Side-chain swaps in a nanobody designed against a bacterial thioredoxin domain-containing protein

Target, a bacterial thioredoxin domain-containing protein (possibly one domain of it): MIKEITNTDYKETIAATPAGVCIVFKELCPHCKNMEKVLEKFGQLMPAAVLLGLDIQKNPDAAKALGAERAPTVCVIKDGAVRRTKTGLMNPKELLALYQMG

Starting nanobody: QVQLVESGGGLVQPGGSLRLSCAASGFSSFFRSTGWYRQAPGKQRELVARFTNTGRIEYADSVKGRFTISGDNAKNTVYLQMNSLKPEDTAVYYCNAIFSPIYDRRKLYDYWGQGTQVTVSS

Structure prediction before any mutation:
């Protein structure tokens, strides 16, 4: 399940997240559709990972704070903080490597 | 794809209680609603209880005050507590869940469980 976060709750939600991934997305976005399938496979590989989603069009302040300039962008969360951010498409293996990068 | 699995059905005497569980597995996107439906032999499937992502809860008039829908987000599970059961509650109970993809919130994905039998009989 992907939990949606916003300008008003992203700080608290991320701080409460021991390990997970946030997808920064937008509506009518073909690459975001592909990345949803990537997150599906990633969730099977890492079932304990928390999955979050942020709409960049509705939440530009939160997106900027997470280092996301465009969709799709993936933010890796460890110990309640964003550790890595990557923009663009990636496959499930690349996302897993990004997630597991110390 | 989401898979829904109901459990907790069985045979119970009138006035008894049962707790149904619906565990969701697989990938899901944005949650919209979840609920319980039931179908007695020879009857149409009917809503029992529904819970939406805005926090609204709806009950069929025939179960108000006796049934309670609840959820455990950590377990991806929704429950139906059924108290003061009557023979008229005998049916197959189905779990339903509705989700939307992140790329198009106007799309609705509708998922159903296989059903669990509840029989209320002396």
């Amino acid at each position: 399940m992907i939990k949606e976060i916003t300008n008003t709750d992203y700080k608290e939600t991320i701080a409460a997240t021991p390990a997970g991934v946030c997808i920064v997305f937008k509506e009518l976005c073909p690459h975001c559709k592909n990345m949803e399938k990537v997150l599906e496979k990633f969730g099977q590989l890492m079932p304990a990972a928390v999955l979050l989603g942020l709409d960049i069009q509705k939440n530009p302040d939160a997106a900027k704070a997470l280092g996301a300039e465009r969709a799709p962008t993936v933010c890796v969360i460890k110990d309640g903080a964003v550790r890595r951010t990557k923009t663009g498409l990636m496959n499930p293996k690349e996302l897993l490597a990004l997630y597991q990068m110390g | 794809q989401v898979q829904l699995v109901e459990s907790g059905g069985g045979l119970v005497q009138p006035g008894g209680s049962l707790r149904l569980s619906c565990a969701a597995s697989g990938f899901s996107s944005f949650f919209r609603s979840t609920g319980w439906y039931r179908q007695a032999p020879g009857k149409q499937r009917e809503l029992v209880a529904r819970f939406t992502n805005t926090g609204r809860i709806e009950y069929a008039d025939s179960v108000k005050g006796r049934f309670t829908i609840s959820g455990d987000n950590a377990k991806n599970t929704v429950y139906l507590q059924m108290n003061s059961l009557k023979p008229e509650d005998t049916a197959v109970y189905y779990c339903n869940a509705i989700f939307s993809p992140i790329y198009d919130r106007r799309k609705l994905y509708d998922y159903w469980g296989q059903g669990t039998q509840v029989t209320v009989s002396s």

The site comprised the target's N-terminal segment (M1 to E4), a strand and loop running from I23 to C29, a helix from C32 to G43, and neighbors including L51, D55 and K58. The binder approached it mainly with CDR1 and CDR3. Numbering is sequential along each chain and follows no antibody scheme. All structures and binding changes described here were computed, and none was observed experimentally. Each mutant was compared with the reference, meaning the best design up to that point.

Relative to the starting design, Y to F at position 103 and R to K at position 105, both in CDR3, weakened the predicted association. Y103 had lain against target C32 and K33, while R105 had formed salt bridges with target E4, E27 and D55. The mutant could not be placed reliably, but lysine may be less able than arginine to span several carboxylates.

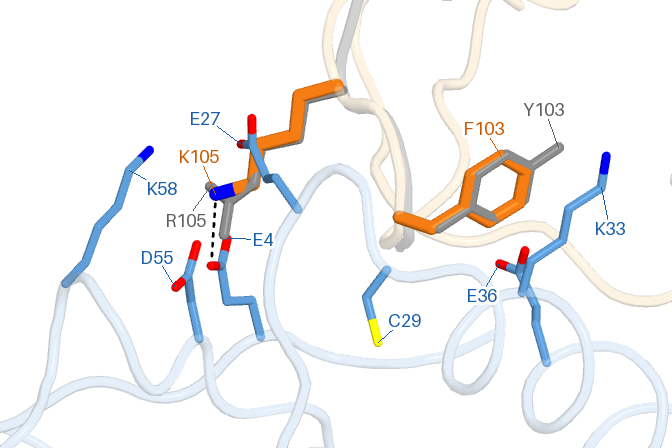
Y to F at 103 and R to K at 105 near target E4, E27, K33 and D55, with old side chains gray, new ones orange and target residues blue. Here and below, any dashes link polar atoms that lie close in one sampled model; some don't hold up in repeat predictions, and the text doesn't count them.

With I to P at position 102 and Y to P at position 103, predicted binding was greatly reduced. Both CDR3 residues had made backbone hydrogen bonds, I102 to target E36 and Y103 to target L28. No dependable pose emerged. Proline lacks an amide hydrogen and restricts the backbone, which probably suited this stretch poorly.

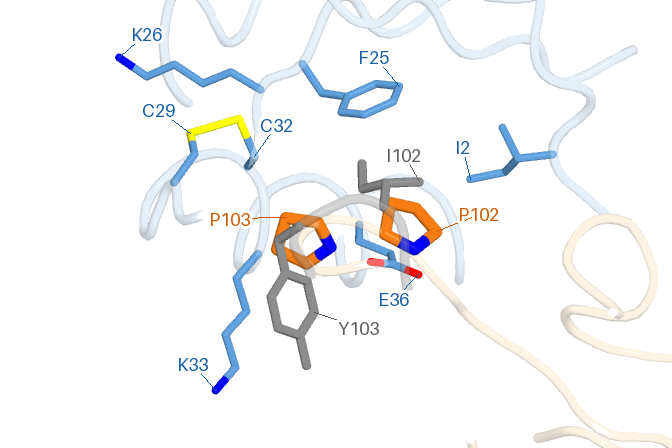
I to P at 102 and Y to P at 103, overlaid on the earlier pose, near target F25, C32, K33 and E36.

Owing to S to Q at position 28 and F to L at position 30, both in CDR1, the modelled complex strengthened. Q28 made backbone hydrogen bonds with target M1 and I2 and added packing against M1. L30 kept the phenylalanine's nonpolar contacts with target I2 and F25 but no longer touched the charged E4, perhaps a better match for an aliphatic side chain. This mutant became the reference.

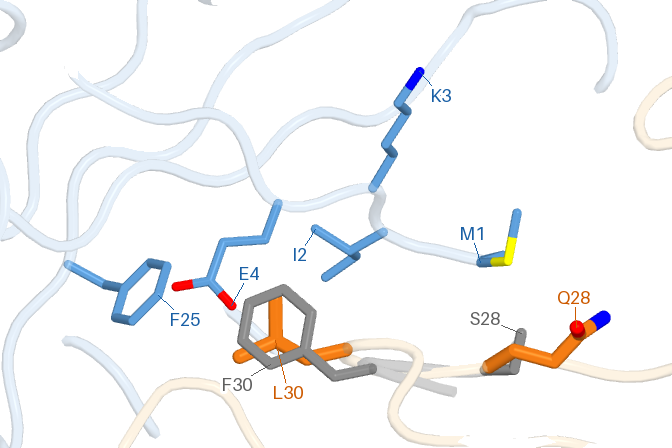
S to Q at 28 and F to L at 30 near target M1, I2, E4 and F25.

Given F to R at position 27 and S to L at position 29, the next mutant was expected to surpass the reference. R27 exchanged packing on target I2, E36, L39 and E40 for a salt bridge with E36. L29 retained the backbone bond to target I2 but lost serine's hydrogen bond to E36. Binder Q28 shifted onto target I2 and L39, apparently taking over surface vacated by the phenylalanine. Both swaps were carried forward.

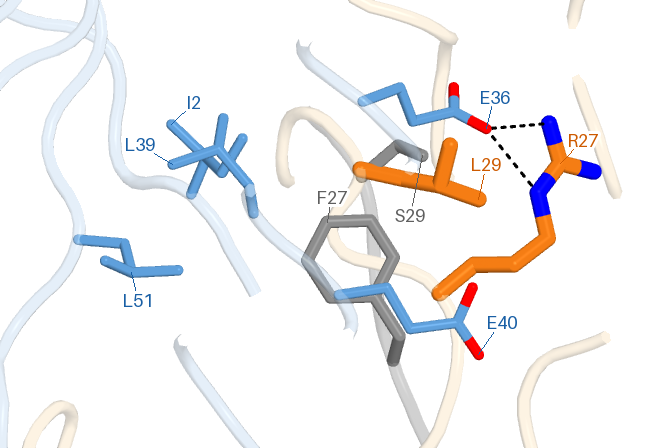
F to R at 27 and S to L at 29 near target I2, E36, L39 and E40.

Relative to this new reference, Q to S at position 28 and K to R at position 107 sharply weakened the predicted association. Q28 had bonded to the backbone of target M1 and rested on I2, L39 and L51, whereas K107 in CDR3 had no stable contact. The mutant's placement was uncertain, but serine was probably too short to cover that surface.

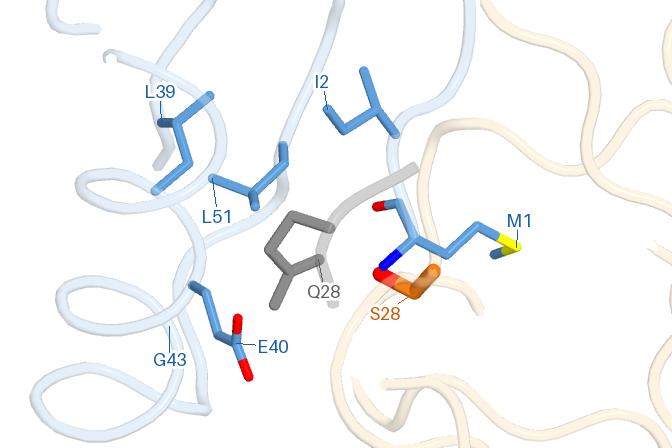
Q to S at 28, overlaid on the earlier pose, near target M1, I2, L39 and L51.

With Y to R at position 103 and R to V at position 106, modelled binding was much reduced. R103 kept the backbone bond to target L28 but put a positive charge beside target K33, a likely source of repulsion. V106 only grazed target E27, and the arginine it replaced had made no lasting contact.

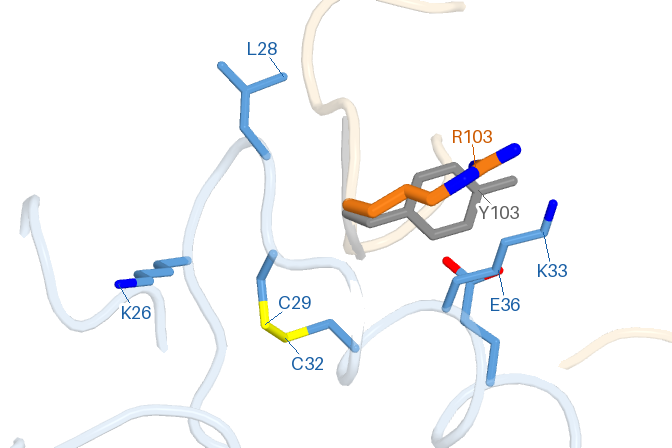
Y to R at 103 near target L28, C32, K33 and E36.

Owing to L to N at position 29 and R to N at position 106, the computed complex weakened greatly. N29 kept the backbone bond to target I2 and added a hydrogen bond to target E36, while N106 merely brushed target E27. Binder R27 lost its salt bridge with E36, and the neutral hydrogen bond may have been a poor substitute.

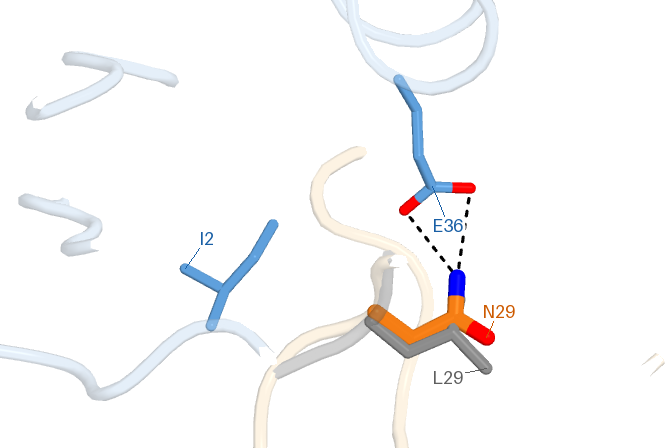
L to N at 29 near target I2 and E36.

Given F to Y at position 99 and P to K at position 101, both in CDR3, the mutant was expected to fall short of the reference. Y99 lay on target M1 as the phenylalanine had. K101 formed a salt bridge with target E36, which proline had scarcely reached, but binder R27 lost its own bridge and moved toward target G43 and P47. Binder Q28 also lost its hold on target M1 and I2, suggesting that the new charge pair came at the expense of CDR1.

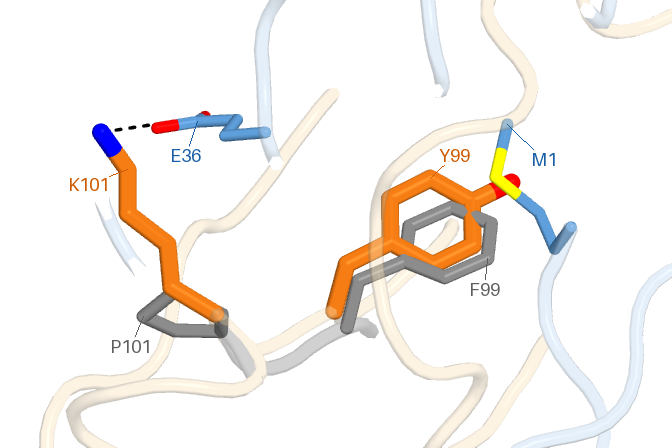
F to Y at 99 and P to K at 101 near target M1 and E36.

Relative to the reference, F to E at position 31 and Y to H at position 103 weakened the predicted association. E31, in CDR1, kept the backbone bond to target I2 but lost the ring's packing on target M1, and the salt bridge from binder R32 to target E4 disappeared. H103 gained contact with target C32 and a hydrogen bond to E36, which apparently did not compensate.

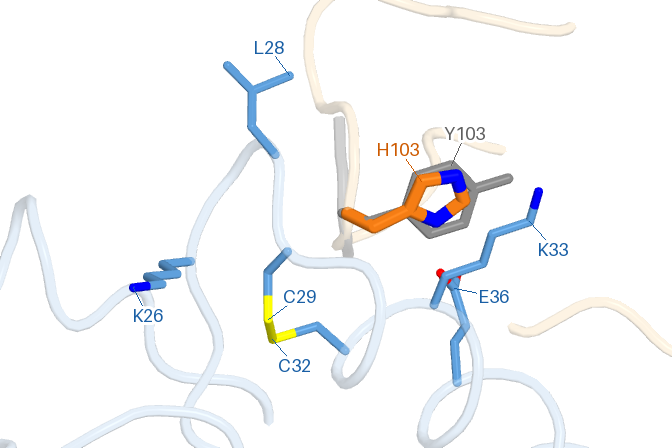
Y to H at 103 near target L28, C32, K33 and E36.

With Q to T at position 28 and Y to E at position 103, binding was predicted to be reduced. T28 touched target I2 and E40 but lacked glutamine's bond to M1 and its reach to L39 and L51. E103 lay against target K33 without forming a salt bridge, and brought its negative charge close to target E36. Either change could have been costly.

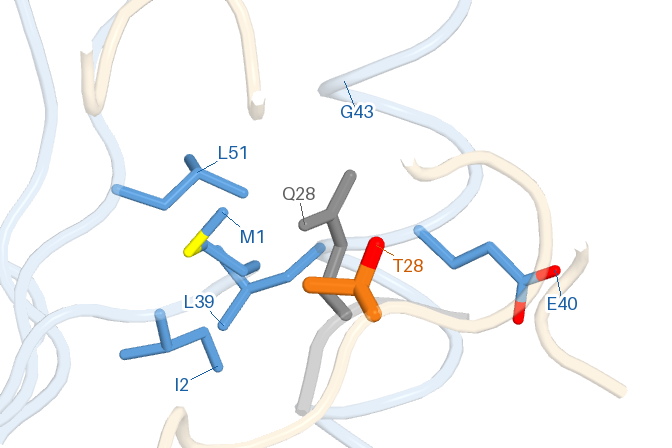
Q to T at 28 near target M1, I2, L39, E40 and L51.

Owing to R to T at position 27 and L to G at position 30, the modelled complex weakened severely. T27 hydrogen-bonded to target E40 in place of the salt bridge with E36, and glycine left no side chain to fill the space by target I2 and F25. The binder shifted, with its L29 settling on target I2, L39 and E40 as Q28 lost contacts.

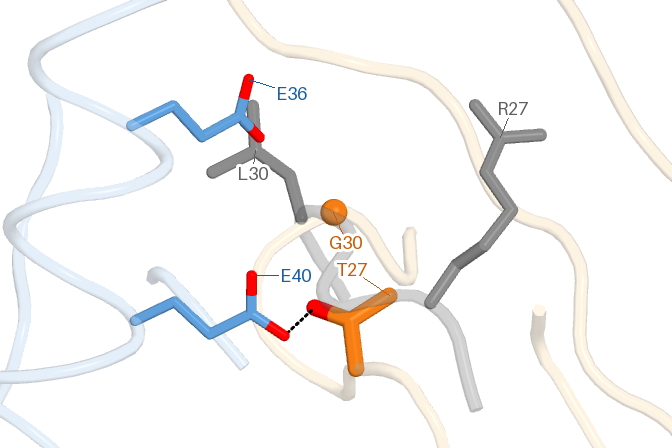
R to T at 27 and L to G at 30, with the old binder overlaid on the new pose, near target E36 and E40.

Given F to W at position 31 and Y to W at position 103, the mutant was expected to bind less well than the reference. W31 made only glancing contact with target M1 and I2 and lost the backbone bond, possibly because of its bulk. W103 lay on target C32 and K33, but binder I102 left C32, and framework N76 lost its hydrogen bond to target M1.

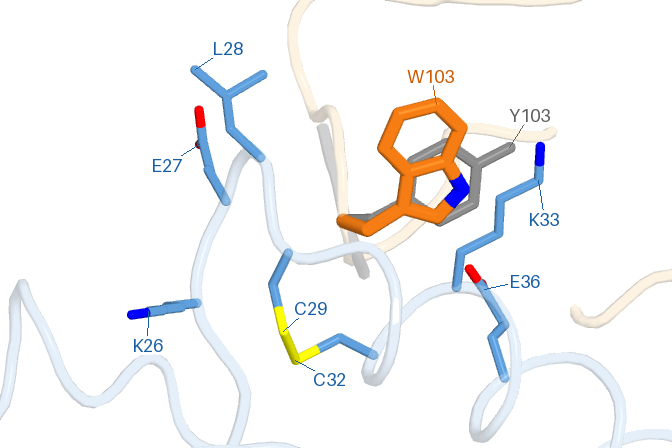
Y to W at 103 near target L28, C32, K33 and E36.

Relative to the reference, L to S at position 29 and L to F at position 30 greatly weakened the predicted association. L29 had bonded through its backbone to target I2, and L30 had packed against target I2 and F25. No reliable pose was obtained. Both swaps restored starting residues, suggesting that their fit depended on the neighbors at binder positions 27 and 28.

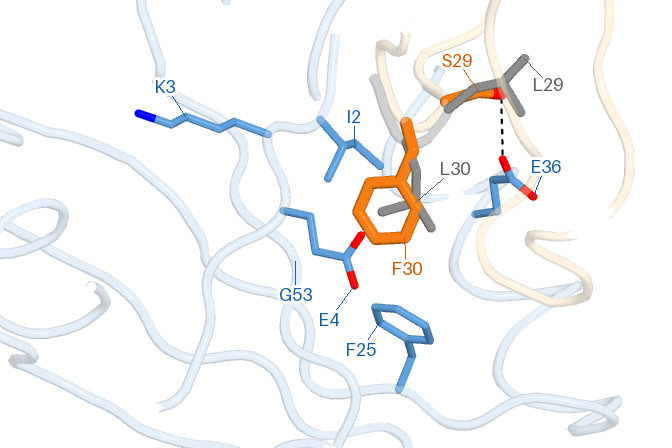
L to S at 29 and L to F at 30 near target I2, E4, F25 and E36.

With L to I at position 30 and Y to I at position 103, computed binding was heavily reduced. I30 still touched target I2 and F25, and I103 kept the backbone bond to target L28 while lying on C32 and K33. Binder N76 lost its bond to target M1 and binder I102 left C32, but these modest changes did not explain so large a drop.

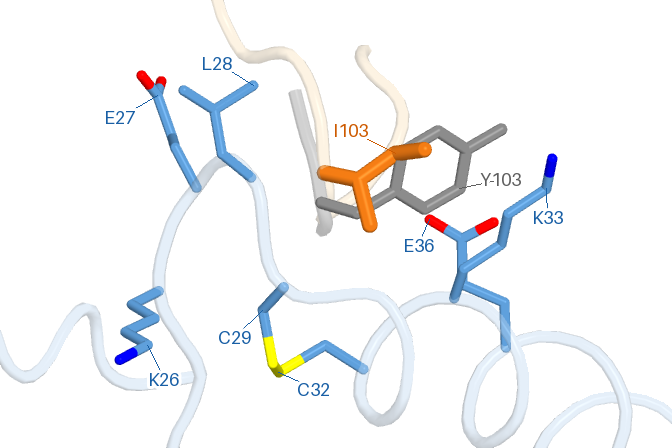
Y to I at 103 near target L28, C32 and K33.

Owing to L to V at position 30 and I to H at position 102, the predicted complex became far weaker. L30 and I102 had both rested on target F25, one from CDR1 and the other from CDR3. The mutant had no trustworthy pose, but shortening one side chain and making the other polar plausibly spoiled this shared hydrophobic contact.

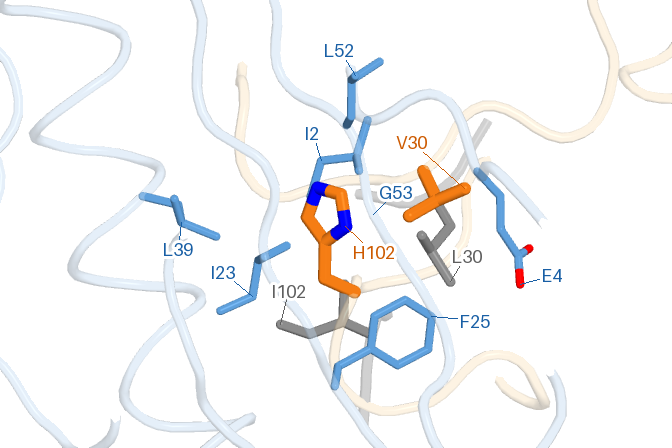
L to V at 30 and I to H at 102, overlaid on the earlier pose, near target I2, I23 and F25.

Given L to Y at position 30 and R to N at position 32, the mutant was expected to fall far short of the reference. Its placement was unresolved. Tyrosine may have been too large for leucine's space by target I2 and F25, and neutral asparagine could not reproduce the salt bridge from binder R32 to target E4.

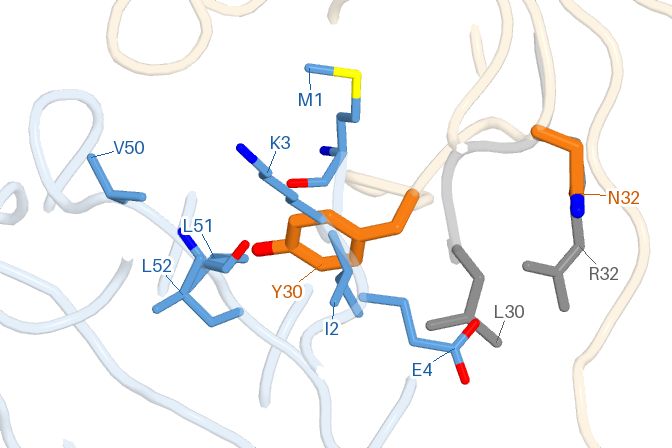
L to Y at 30 and R to N at 32, overlaid on the earlier pose, near target M1, I2, K3 and E4.

Relative to the reference, G to S at position 26 and P to Y at position 101 strongly weakened the modelled association. S26, in CDR1, barely reached target M1, while Y101 packed against target E36. As in the K101 mutant, binder R27 left E36 and binder Q28 lost its grip on target M1 and I2. A large side chain at 101 thus appeared to displace CDR1.

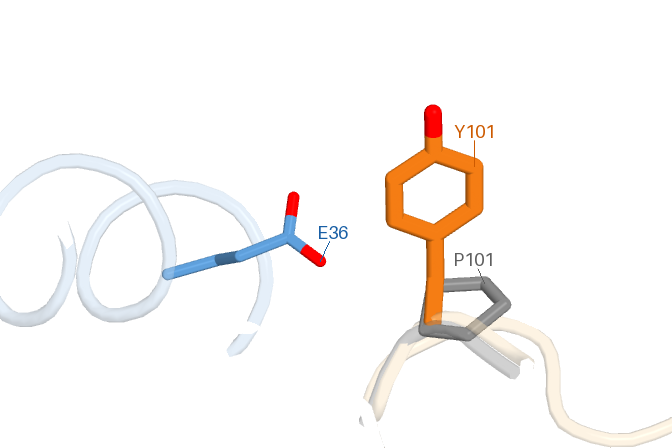
P to Y at 101 near target E36.

With L to F at position 29 and F to R at position 31, predicted binding was reduced. Both residues kept their backbone bonds to target I2. F29 added contact with target E36, and framework V2 and A24 closed on target M1. However, R31 did not pack on M1, and binder R32 lost its bridge to target E4, as in the E31 mutant. A charge at 31 may have been poorly tolerated whatever its sign.

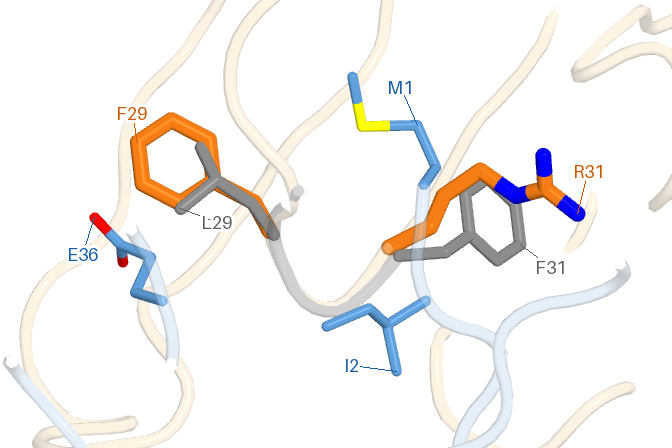
L to F at 29 and F to R at 31 near target M1, I2 and E36.

Owing to F to I at position 31 and F to Y at position 99, the computed complex strengthened. I31 preserved the backbone bond to target I2 and packed against both M1 and I2, where phenylalanine had packed only on M1. Y99 stayed on M1, and framework V2 and A24 joined it there. Closer nonpolar enclosure of the target's N terminus was a plausible cause, although neither swap was tested alone. Both were kept.

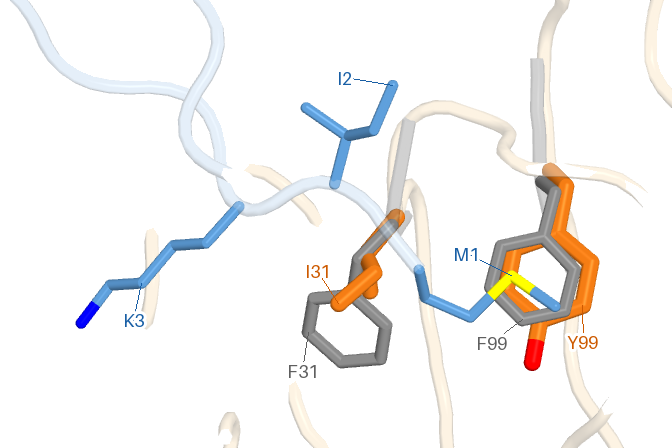
F to I at 31 and F to Y at 99 near target M1, I2 and K3.

That mutant was the best design overall, with a confidently modelled interface and far stronger predicted binding than the start. It carried R27, Q28, L29, L30, I31 and Y99.

Final nanobody: QVQLVESGGGLVQPGGSLRLSCAASGRQLLIRSTGWYRQAPGKQRELVARFTNTGRIEYADSVKGRFTISGDNAKNTVYLQMNSLKPEDTAVYYCNAIYSPIYDRRKLYDYWGQGTQVTVSS

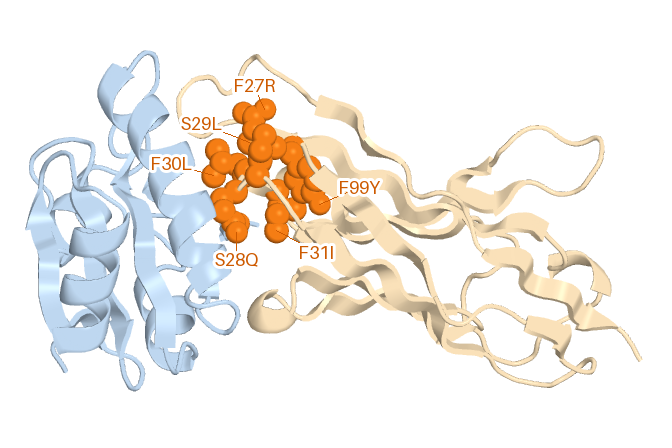
The whole final complex, with the target pale blue, the binder pale orange and the side chains that differ from the start shown as orange spheres.

The predictions favored a binder that gripped the target's N terminus, with backbone bonds from positions 29 and 31 to target I2 and nonpolar packing around target M1 from I31, Y99 and the framework. They favored a long, neutral side chain at 28 reaching target L39 and L51, leucine at 29, and leucine at 30 with isoleucine at 102 on target F25. Arginines at 27, 32 and 105 met the target's acidic residues (E36, E4, and the E4 and D55 pair, respectively), and Y103 lay on target C32 and K33 while bonding to the L28 backbone.

The predictions disfavored short side chains at 28, charge or extra bulk at 31, large residues at 101 and prolines at 102 and 103. Every mutant that replaced L30, Y103 or R106 also ranked lower, although R106 made no steady contact. New bonds to target E36 gave no predicted benefit when they displaced the R27 salt bridge. Because all swaps were made in pairs, these preferences for single positions remain inferences.